# Nanobody substitutions against a Corynebacterium DUF4352 protein

The target is a DUF4352 domain-containing protein from Corynebacterium.

Target sequence: MKKLLPILAIPLALTACSNDAEPDNTPSTEAKASETTSAAPTESAEEEREIGEELQLGSNASDDVTFKVTDITLGEECKYGTHNYADQPYDLEGAQYLQITAEVDAKKVASDGGKDSVQLEDPEFSDEDGYTQPALPAVDCRDADDGHETWTTTINNGEKKRIYGAYEVPQGLKQITIDRYTFNLEGK

Starting nanobody, numbered sequentially rather than by an antibody scheme: QVQLQESGGGLVQPGGSLRLSCAASGFTVSSYNMYWVRQAPEKGLEWVSTIQGKGGWTFYKDSVKGRFTVSRDNAKNTLYLQMNSLKPEDAAQYYCAAIDASSSSYKFYRGQGTQVTVSS

Here is the predicted structure of the unmutated complex.
Amino acid sequence: MKKLLPILAIPLALTACSNDAEPDNTPSTEAKASETTSAAPTESAEEEREIGEELQLGSNASDDVTFKVTDITLGEECKYGTHNYADQPYDLEGAQYLQITAEVDAKKVASDGGKDSVQLEDPEFSDEDGYTQPALPAVDCRDADDGHETWTTTINNGEKKRIYGAYEVPQGLKQITIDRYTFNLEGK
Amino acid sequence: QVQLQESGGGLVQPGGSLRLSCAASGFTVSSYNMYWVRQAPEKGLEWVSTIQGKGGWTFYKDSVKGRFTVSRDNAKNTLYLQMNSLKPEDAAQYYCAAIDASSSSYKFYRGQGTQVTVSS
């Protein structure tokens, strides 16, 4: 009802507020006629990305590192089976598994001080109150046995890898964030 | 209403130890899976450890196995994270969390966090 969690801000990403276009705001009357400008789509606050779309990994513009999500699955069954906890099976207690596969192509990692690798971080989601939460690793799900490596594996300069991650997420979750990109979970 | 309050963070030298506490109210810690997560500067949130509500089984991220121990005290309704052999890469804001999936609306609860700093 009205009792909010008194969780205060995770003081993170801040202020970036200087982007001045020096546009000439005087578009002359060129025959702007019937071209309905394909006015750029009015951005909603979150532009969702698609499975199969090639995306830049990380925000370093000097990198040539891309990733492509190849599958997203929600459910209660681990794709590569579960660990056998013979005495006490793991209980999801109403959560579900989010399972993701992707390809990462690290054509060029711009080193700084000897670092020449990248990795994806675990996915994140917004809770009902809008706070960012991690997707929690599904420790019950086994690793892939078909050549996919662990989601957070190190990917060195010049490498291309397939990766798999399994996570616990809430039922009813509508979006997930991978790196900095949001994906729709509806229908998955 | 559910509230989670972390404490016990601080400054410690590499190789040192800290014990984090997470006092819970509005629910019983043994009724839910309880999680520790952390966030380092300019990084996303990272899962660290879970203690399962039923049965009390514990799970750890590989990089902390053998150094960290999650536990709970049901009489005090409190979750703990004992952190030994701390490394600079463990420095982060640490949060405890709970998932309540018993209602038709999924809820994820997290406290305000407690800072762990590791420096010589």
């Amino acid at each position: 009802m009205k009792k909010l969690l008194p969780i205060l801000a995770i003081p993170l990403a801040l202020t970036a507020c200087s982007n001045d276009a020096e546009p000439d705001n005087t578009p002359s009357t060129e025959a702007k006629a019937s071209e309905t400008t394909s006015a750029a789509p009015t951005e909603s606050a979150e532009e969702e990305r698609e499975i199969g779309e090639e995306l830049q990994l990380g925000s370093n513009a000097s990198d040539d590192v891309t990733f492509k999500v190849t599958d997203i699955t929600l459910g209660e069954e681990c794709k590569y089976g579960t660990h056998n906890y013979a005495d006490q099976p793991y209980d999801l207690e109403g959560a579900q598994y989010l399972q993701i596969t992707a390809e990462v192509d690290a054509k060029k990692v711009a080193s700084d001080g000897g670092k020449d690798s990248v990795q994806l971080e675990d996915p994140e989601f917004s809770d009902e109150d809008g706070y960012t939460q991690p997707a929690l690793p599904a420790v019950d799900c086994r690793d892939a046995d078909d050549g996919h490596e662990t989601w957070t594996t190190t990917i060195n300069n010049g490498e291309k890898k397939r990766i798999y991650g399994a996570y616990e997420v809430p039922q009813g979750l509508k979006q997930i964030t991978i790196d900095r990109y949001t994906f729709n979970l509806e229908g998955k | 209403q559910v509230q989670l309050q972390e404490s016990g963070g601080g400054l410690v030298q590499p190789g040192g130890s800290l014990r984090l506490s997470c006092a819970a109210s509005g629910f019983t810690v043994s009724s839910y899976n309880m999680y520790w997560v952390r966030q380092a500067p300019e990084k996303g949130l990272e899962w660290v450890s879970t203690i399962q509500g039923k049965g009390g089984w514990t799970f750890y991220k590989d990089s902390v196995k053998g150094r960290f121990t999650v536990s709970r005290d049901n009489a005090k309704n409190t979750l703990y994270l004992q952190m030994n052999s701390l490394k600079p890469e463990d420095a982060a804001q640490y949060y405890c969390a709970a998932i309540d999936a018993s209602s038709s609306s999924y809820k994820f609860y997290r406290g305000q966090g407690t800072q762990v700093t590791v420096s010589s």

Every structure and outcome here is a computed prediction, with nothing measured at the bench.

1. The first mutant is Q52R+Y106N. In the starting binder, Q52 in CDR2 rests against target Y90, and Y106 in CDR3 lies on target F125 and P170. With both substitutions, the complex is predicted to form more readily, and this mutant becomes the running best. R52 keeps the Y90 contact and adds a salt bridge to target D140, while N106 only grazes target G94, P170 and Q171. The pose shifts, bringing binder I99 against target E168 and letting binder R110 hydrogen-bond to target Q133. Arginine suits a site offering both a ring and a carboxylate, but the substitutions come together, so neither can take the credit alone.

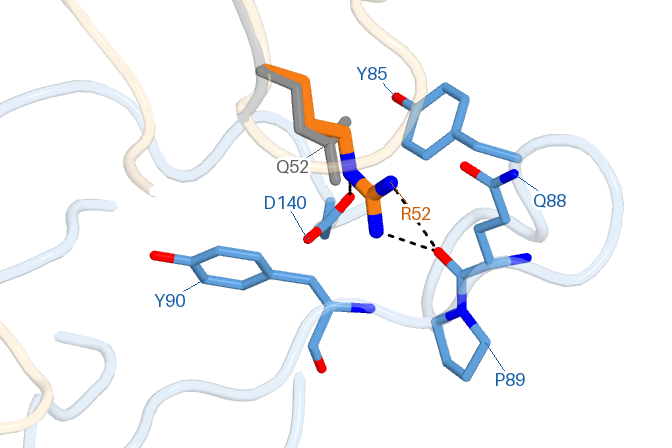
Q52R near target Y90 and D140, with the earlier binder laid onto the new pose, the old side chain gray, the new one orange and target residues blue. Only one of the repeated predictions is pictured each time, with dashes for its possible hydrogen bonds; the text goes by what most predictions agree on, which may be fewer bonds.

2. S105P changes a CDR3 serine that only brushes target E128. Predicted binding is greatly diminished relative to the running best, and no reliable placement of the binder emerges. Since serine contributes so little contact, the likely cause is the backbone: proline restricts its angles and removes an amide hydrogen, which may distort CDR3.

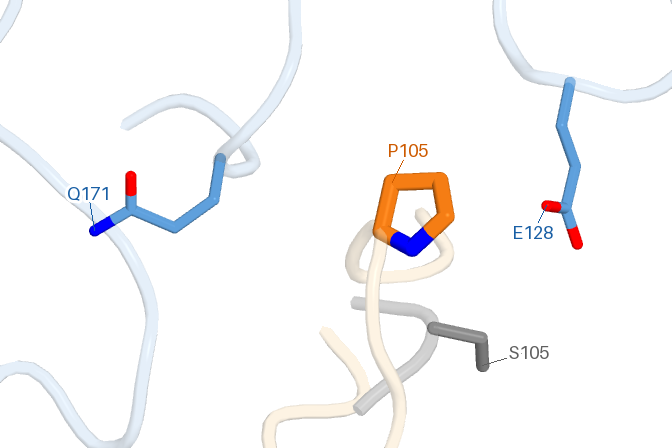
S105P with target E128 and Q171.

3. G55H puts a side chain on a CDR2 glycine that just reaches target Q88. If this substitution is made, binding is expected to be far poorer. H55 does settle against Q88, but the whole pose shifts. Perhaps the bulky ring can be accommodated only at the expense of the fit elsewhere.

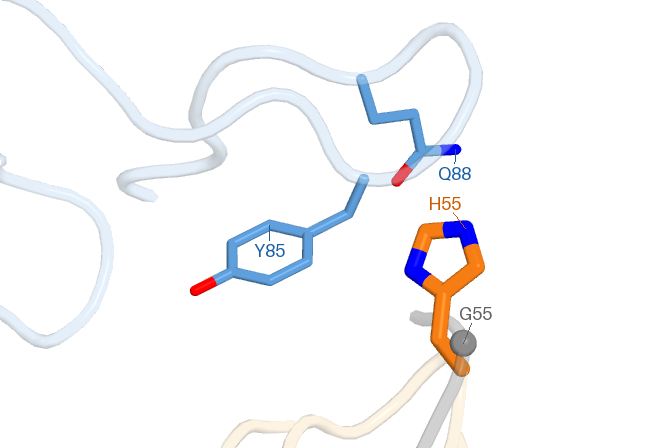
G55H with target Y85 and Q88.

4. N33Y replaces the CDR1 asparagine that hydrogen-bonds to target Y90. The complex is predicted to form much less readily. The modelled pose is too uncertain to read contacts from, but a reasonable guess is that a large aromatic side chain crowds the space beside Y90 where a small amide fits.

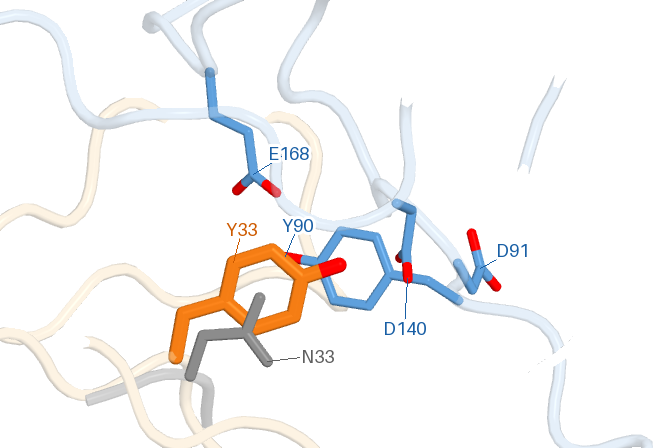
N33Y laid onto the earlier pose, with target Y90, D91, D140 and E168.

5. N33W+R52Y alters two neighbors of target Y90: binder N33 hydrogen-bonds to it, and binder R52 leans on it while pairing with target D140. Modelled binding is sharply diminished, with no dependable pose. Tryptophan may be too large, and tyrosine cannot supply the salt bridge, but this mutant does not separate the two effects.

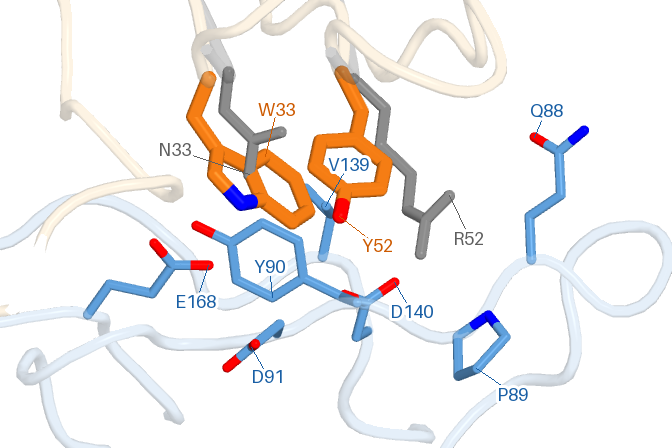
N33W+R52Y laid onto the earlier pose, with target residues including Y90, D140 and E168.

6. G55T returns to the CDR2 glycine at the edge of target Q88. Predicted binding is comparable, so the running best keeps glycine. T55 sits against Q88, the pose shifts, and binder I99 loses its contact with target E168. The position evidently accepts a side chain, and threonine probably fares better than histidine because it is smaller.

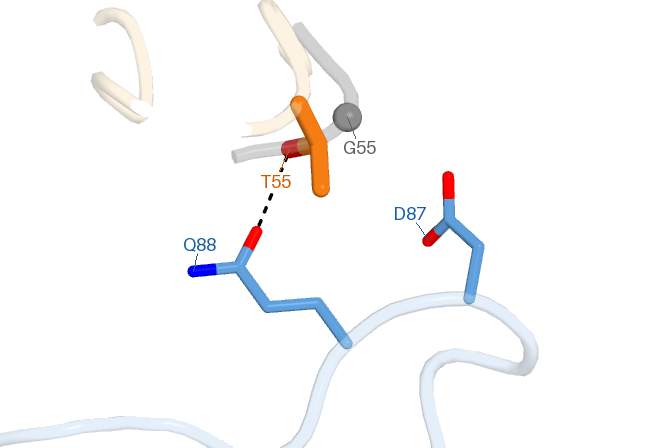
G55T with target D87 and Q88.

7. I99E changes a CDR3 isoleucine that lies against target E168. If the binder takes this substitution, its complex is expected to form far less readily. No trustworthy pose is found. Glutamate removes nonpolar surface and would put one negative charge beside another, either of which could account for the result.

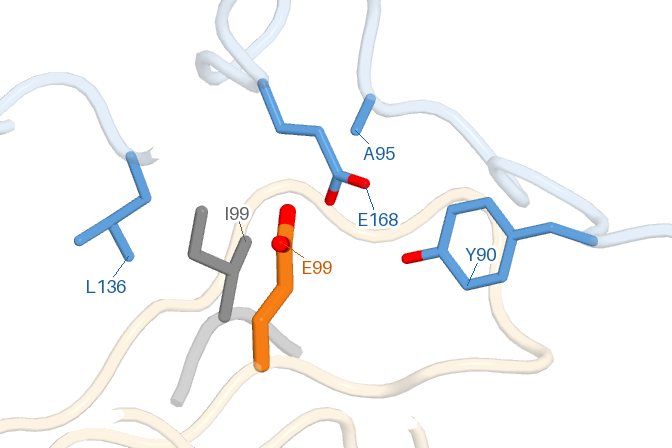
I99E laid onto the earlier pose, with target Y90, A95, L136 and E168.

8. F59K replaces the CDR2 phenylalanine that covers target Y85 and V139. Computed binding is strongly diminished. K59 retains only V139, and binder R52 moves from target Y90 to V139. Binder F108 also loses target P134, and binder R110 loses a hydrogen bond to the backbone of target T132. A flexible, charged chain seems a poor substitute for a flat ring on this largely nonpolar patch.

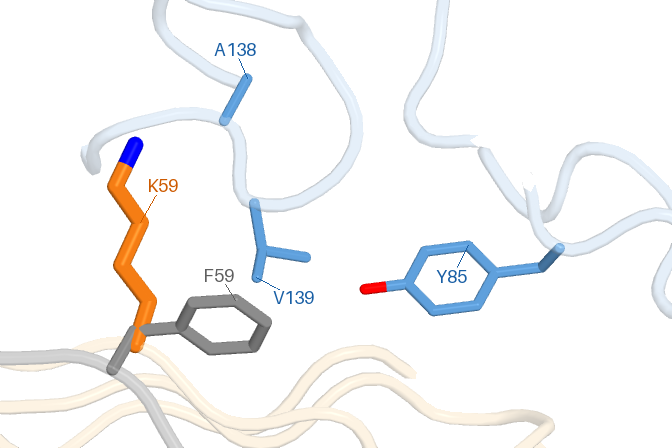
F59K with target Y85, A138 and V139.

9. R52P swaps the CDR2 arginine that contacts target Y90 and D140 for proline. Binding is predicted to be much poorer. In a shifted pose, P52 has neither partner and merely skims target E93. Binder N33 gains contact with target E93, and binder Y35 with target V139 and E168, but binder W57, F108 and R110 lose target Y85, P134 and T132, respectively. Beyond removing the salt bridge, proline may reshape CDR2.

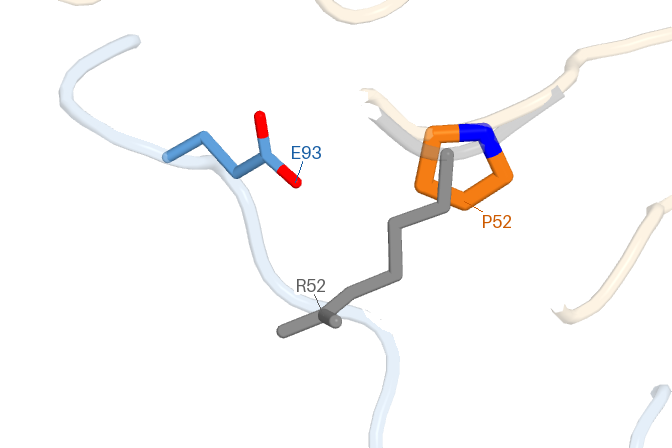
R52P with target E93, the earlier binder laid onto the new pose.

10. Y35L changes the CDR1 tyrosine that rests on target L136 and hydrogen-bonds to target E168. The modelled complex forms much less readily, and its geometry is uncertain. Leucine is nonpolar enough to suit L136, so the position probably depends on tyrosine's flat shape and reach, perhaps helped by its hydroxyl.

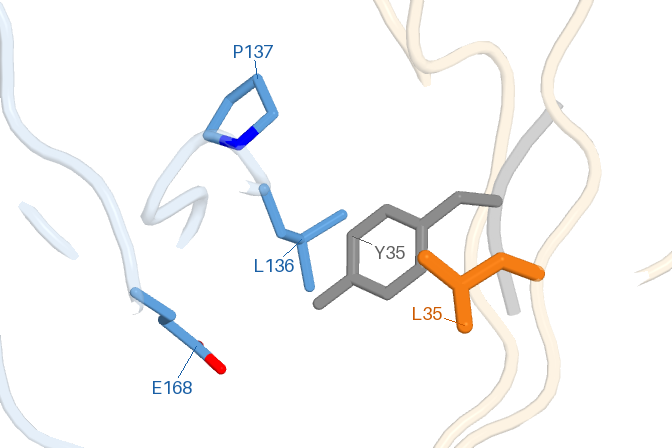
Y35L with target L136, P137 and E168.

11. N33H puts histidine in place of the CDR1 asparagine bonded to target Y90. Predicted binding is greatly diminished, and the binder cannot be placed reliably. Histidine can make hydrogen bonds too, so that ability alone appears insufficient. As with tyrosine, a ring may not fit here.

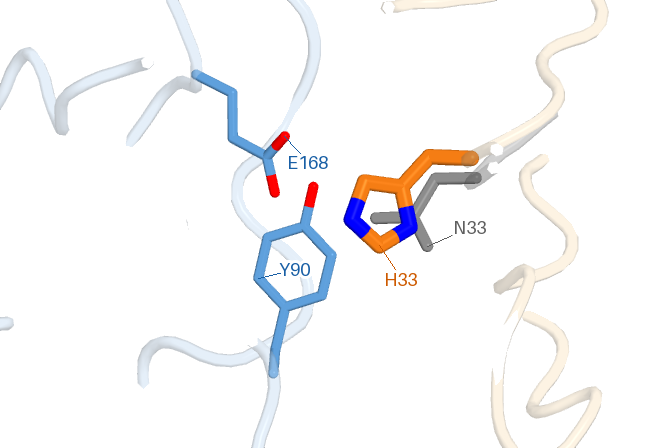
N33H laid onto the earlier pose, with target Y90 and E168.

12. R52V shortens the CDR2 side chain that spans target Y90 and D140. Binding is expected to be poorer, though the drop is smaller than with proline. V52 still meets Y90 but makes no salt bridge. The pose shifts, and binder I99 and R110 lose their contacts with target E168 and T132, respectively. This suggests that packing against Y90 provides part of the position's value, with arginine's charge and length adding more.

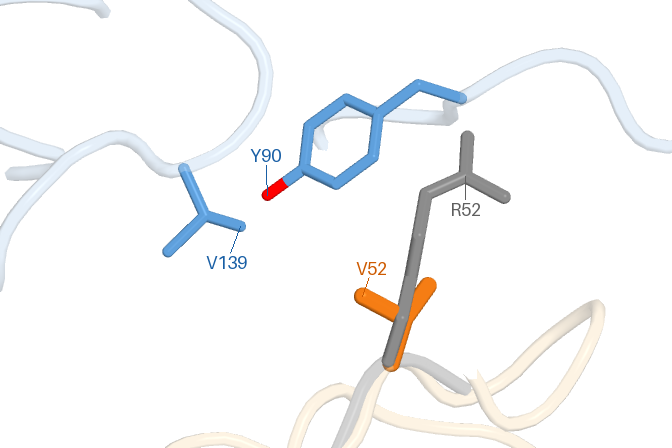
R52V with target Y90 and V139, the earlier binder laid onto the new pose.

13. W57K replaces a CDR2 tryptophan that lies on target Y85 and A86 in the running best. The complex is predicted to form more readily, so W57K is carried forward with Q52R+Y106N. K57 runs alongside target Y85 and Q88, while binder N33 and N106 gain hydrogen bonds to the backbones of target D91 and Q171, respectively. Lysine's methylenes may supply enough packing with less bulk. Its charge could also suit this acidic target, although it forms no salt bridge.

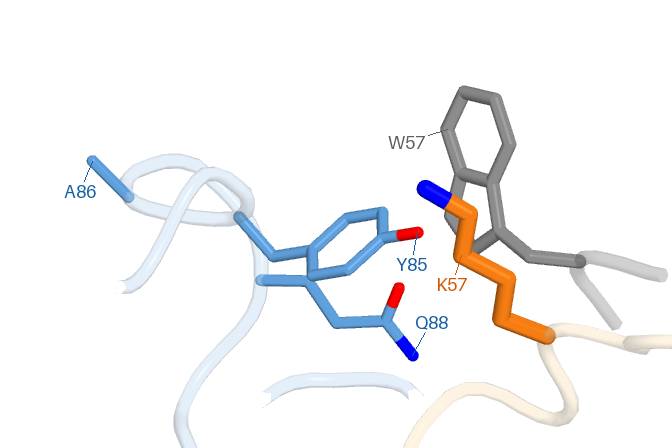
W57K with target Y85, A86 and Q88.

14. I99T changes the CDR3 isoleucine, which now nestles among target A95, V169 and P170. Modelled binding is sharply diminished against the new running best, with no credible pose. Threonine keeps the branching but is smaller and more polar. Taken with I99E, this points to a need for nonpolar bulk, since even an uncharged replacement does badly.

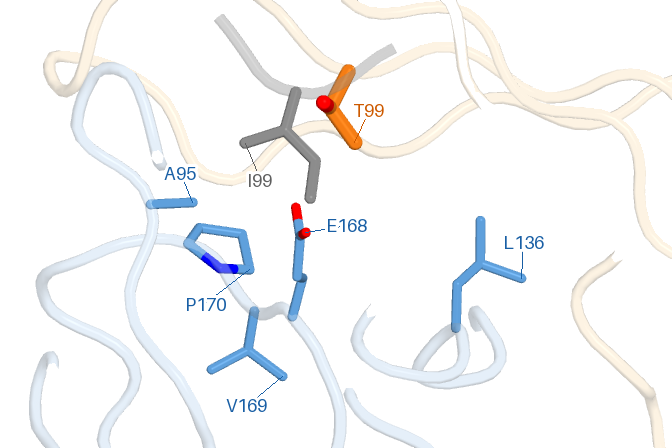
I99T with target A95, L136, E168, V169 and P170.

15. F59D+K107L alters two loops. Binder F59 in CDR2 covers target Y85 and V139, and binder K107 in CDR3 forms salt bridges with target E128 and D129. Binding is expected to be far poorer. D59 keeps V139 and pairs with target R142 but loses Y85, while L107 hardly reaches D129. In the shifted pose, binder R52 and K57 meet target V139 as binder W47 leaves it, and binder N33 and Y35 each lose a hydrogen bond. Losing the ring is a plausible cause given F59K, though K107L may contribute too.

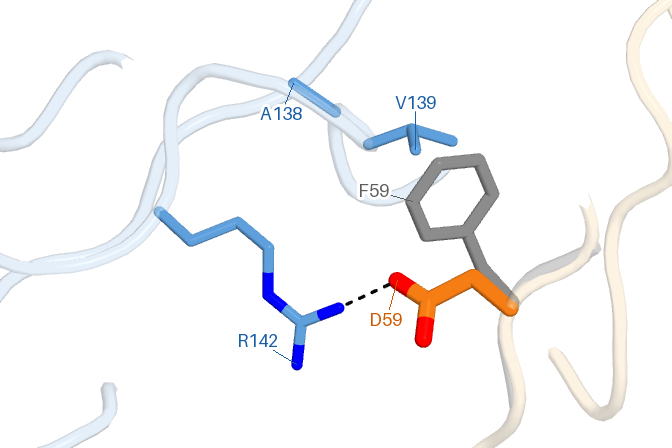
F59D with target A138, V139 and R142, the earlier binder laid onto the new pose.

16. Y32F removes the hydroxyl from a CDR1 tyrosine in marginal contact with target E93. The complex is predicted to form about as readily, and the running best stays unchanged. F32 has no consistent target partner, so the hydroxyl probably matters little. The hydrogen bonds from binder N33 and N106 to the target backbone also disappear, suggesting that they are dispensable.

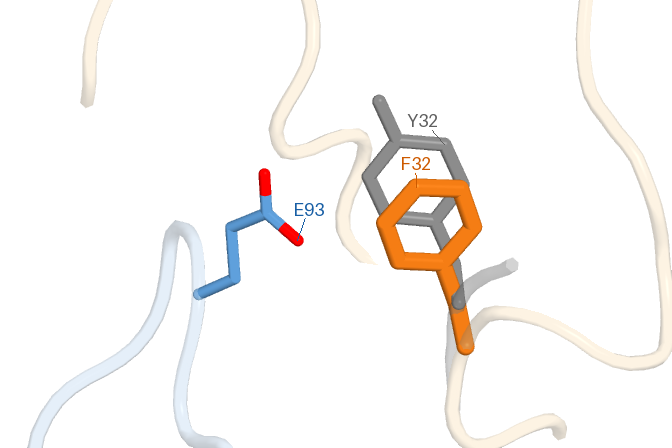
Y32F with target E93.

17. Y35I puts a branched side chain in place of the CDR1 tyrosine that contacts target L136 and E168. Computed binding is greatly diminished, leaving no pose firm enough to interpret. The agreement with Y35L supports the idea that a shorter aliphatic group cannot fill the space the ring occupies.

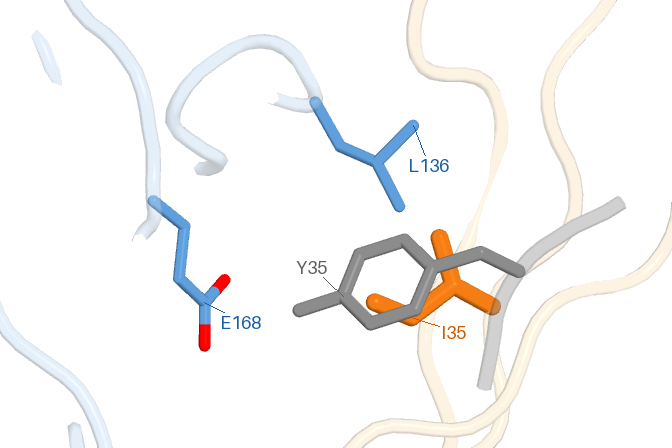
Y35I with target L136 and E168.

18. N106Y restores the starting residue at this CDR3 position, where asparagine now touches target P170 and Q171 and hydrogen-bonds to the Q171 backbone. Binding is predicted to be better, making this mutant the running best. Y106 lies across target V169 and P170. As the pose shifts, the backbone of binder W47 bonds to target D122, and binder A101 trades packing against target G94 for a backbone hydrogen bond with it. Binder N33 and Y35 lose their hydrogen bonds to target D91 and E168, respectively. A broad ring likely suits the nonpolar valine and proline better than a small amide does, which hints that Q52R drives the gain in the first mutant.

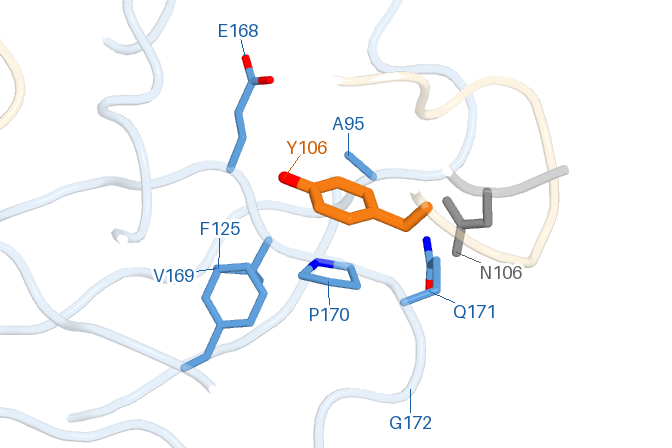
N106Y with target residues including F125, V169, P170 and Q171.

The best design overall is Q52R+W57K, with position 106 back at tyrosine. It is predicted to bind far better than the start, and its interface is modelled with confidence.

Final sequence: QVQLQESGGGLVQPGGSLRLSCAASGFTVSSYNMYWVRQAPEKGLEWVSTIRGKGGKTFYKDSVKGRFTVSRDNAKNTLYLQMNSLKPEDAAQYYCAAIDASSSSYKFYRGQGTQVTVSS

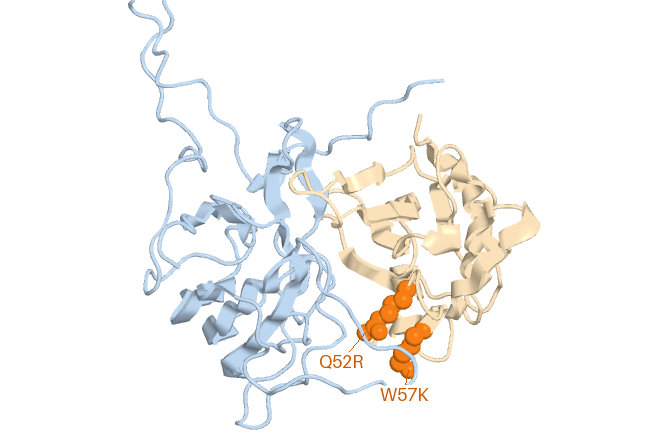
The whole final complex, with the target pale blue, the binder pale orange and the Q52R and W57K side chains as orange spheres.

For this target, the predictions favor a CDR2 that combines positive charge with packing. That means arginine at 52 to reach target Y90 and D140, lysine over tryptophan at 57 beside target Y85 and Q88, and phenylalanine at 59 on target Y85 and V139. In the other loops they favor a small amide at 33, tyrosine at 35 and isoleucine at 99 against target L136, and tyrosine at 106 on target V169 and P170. Binder L45 and W47 in the framework and F108 in CDR3 also cover the mostly nonpolar target stretch from Q133 to V139, although no mutant tests them.

The predictions disfavor rings at binder 33, histidine at 55, proline at 52 or 105, aliphatic replacements at 35, charge at 59 and polar residues at 99. Threonine at 55 and phenylalanine at 32 are tolerated, with no expected gain.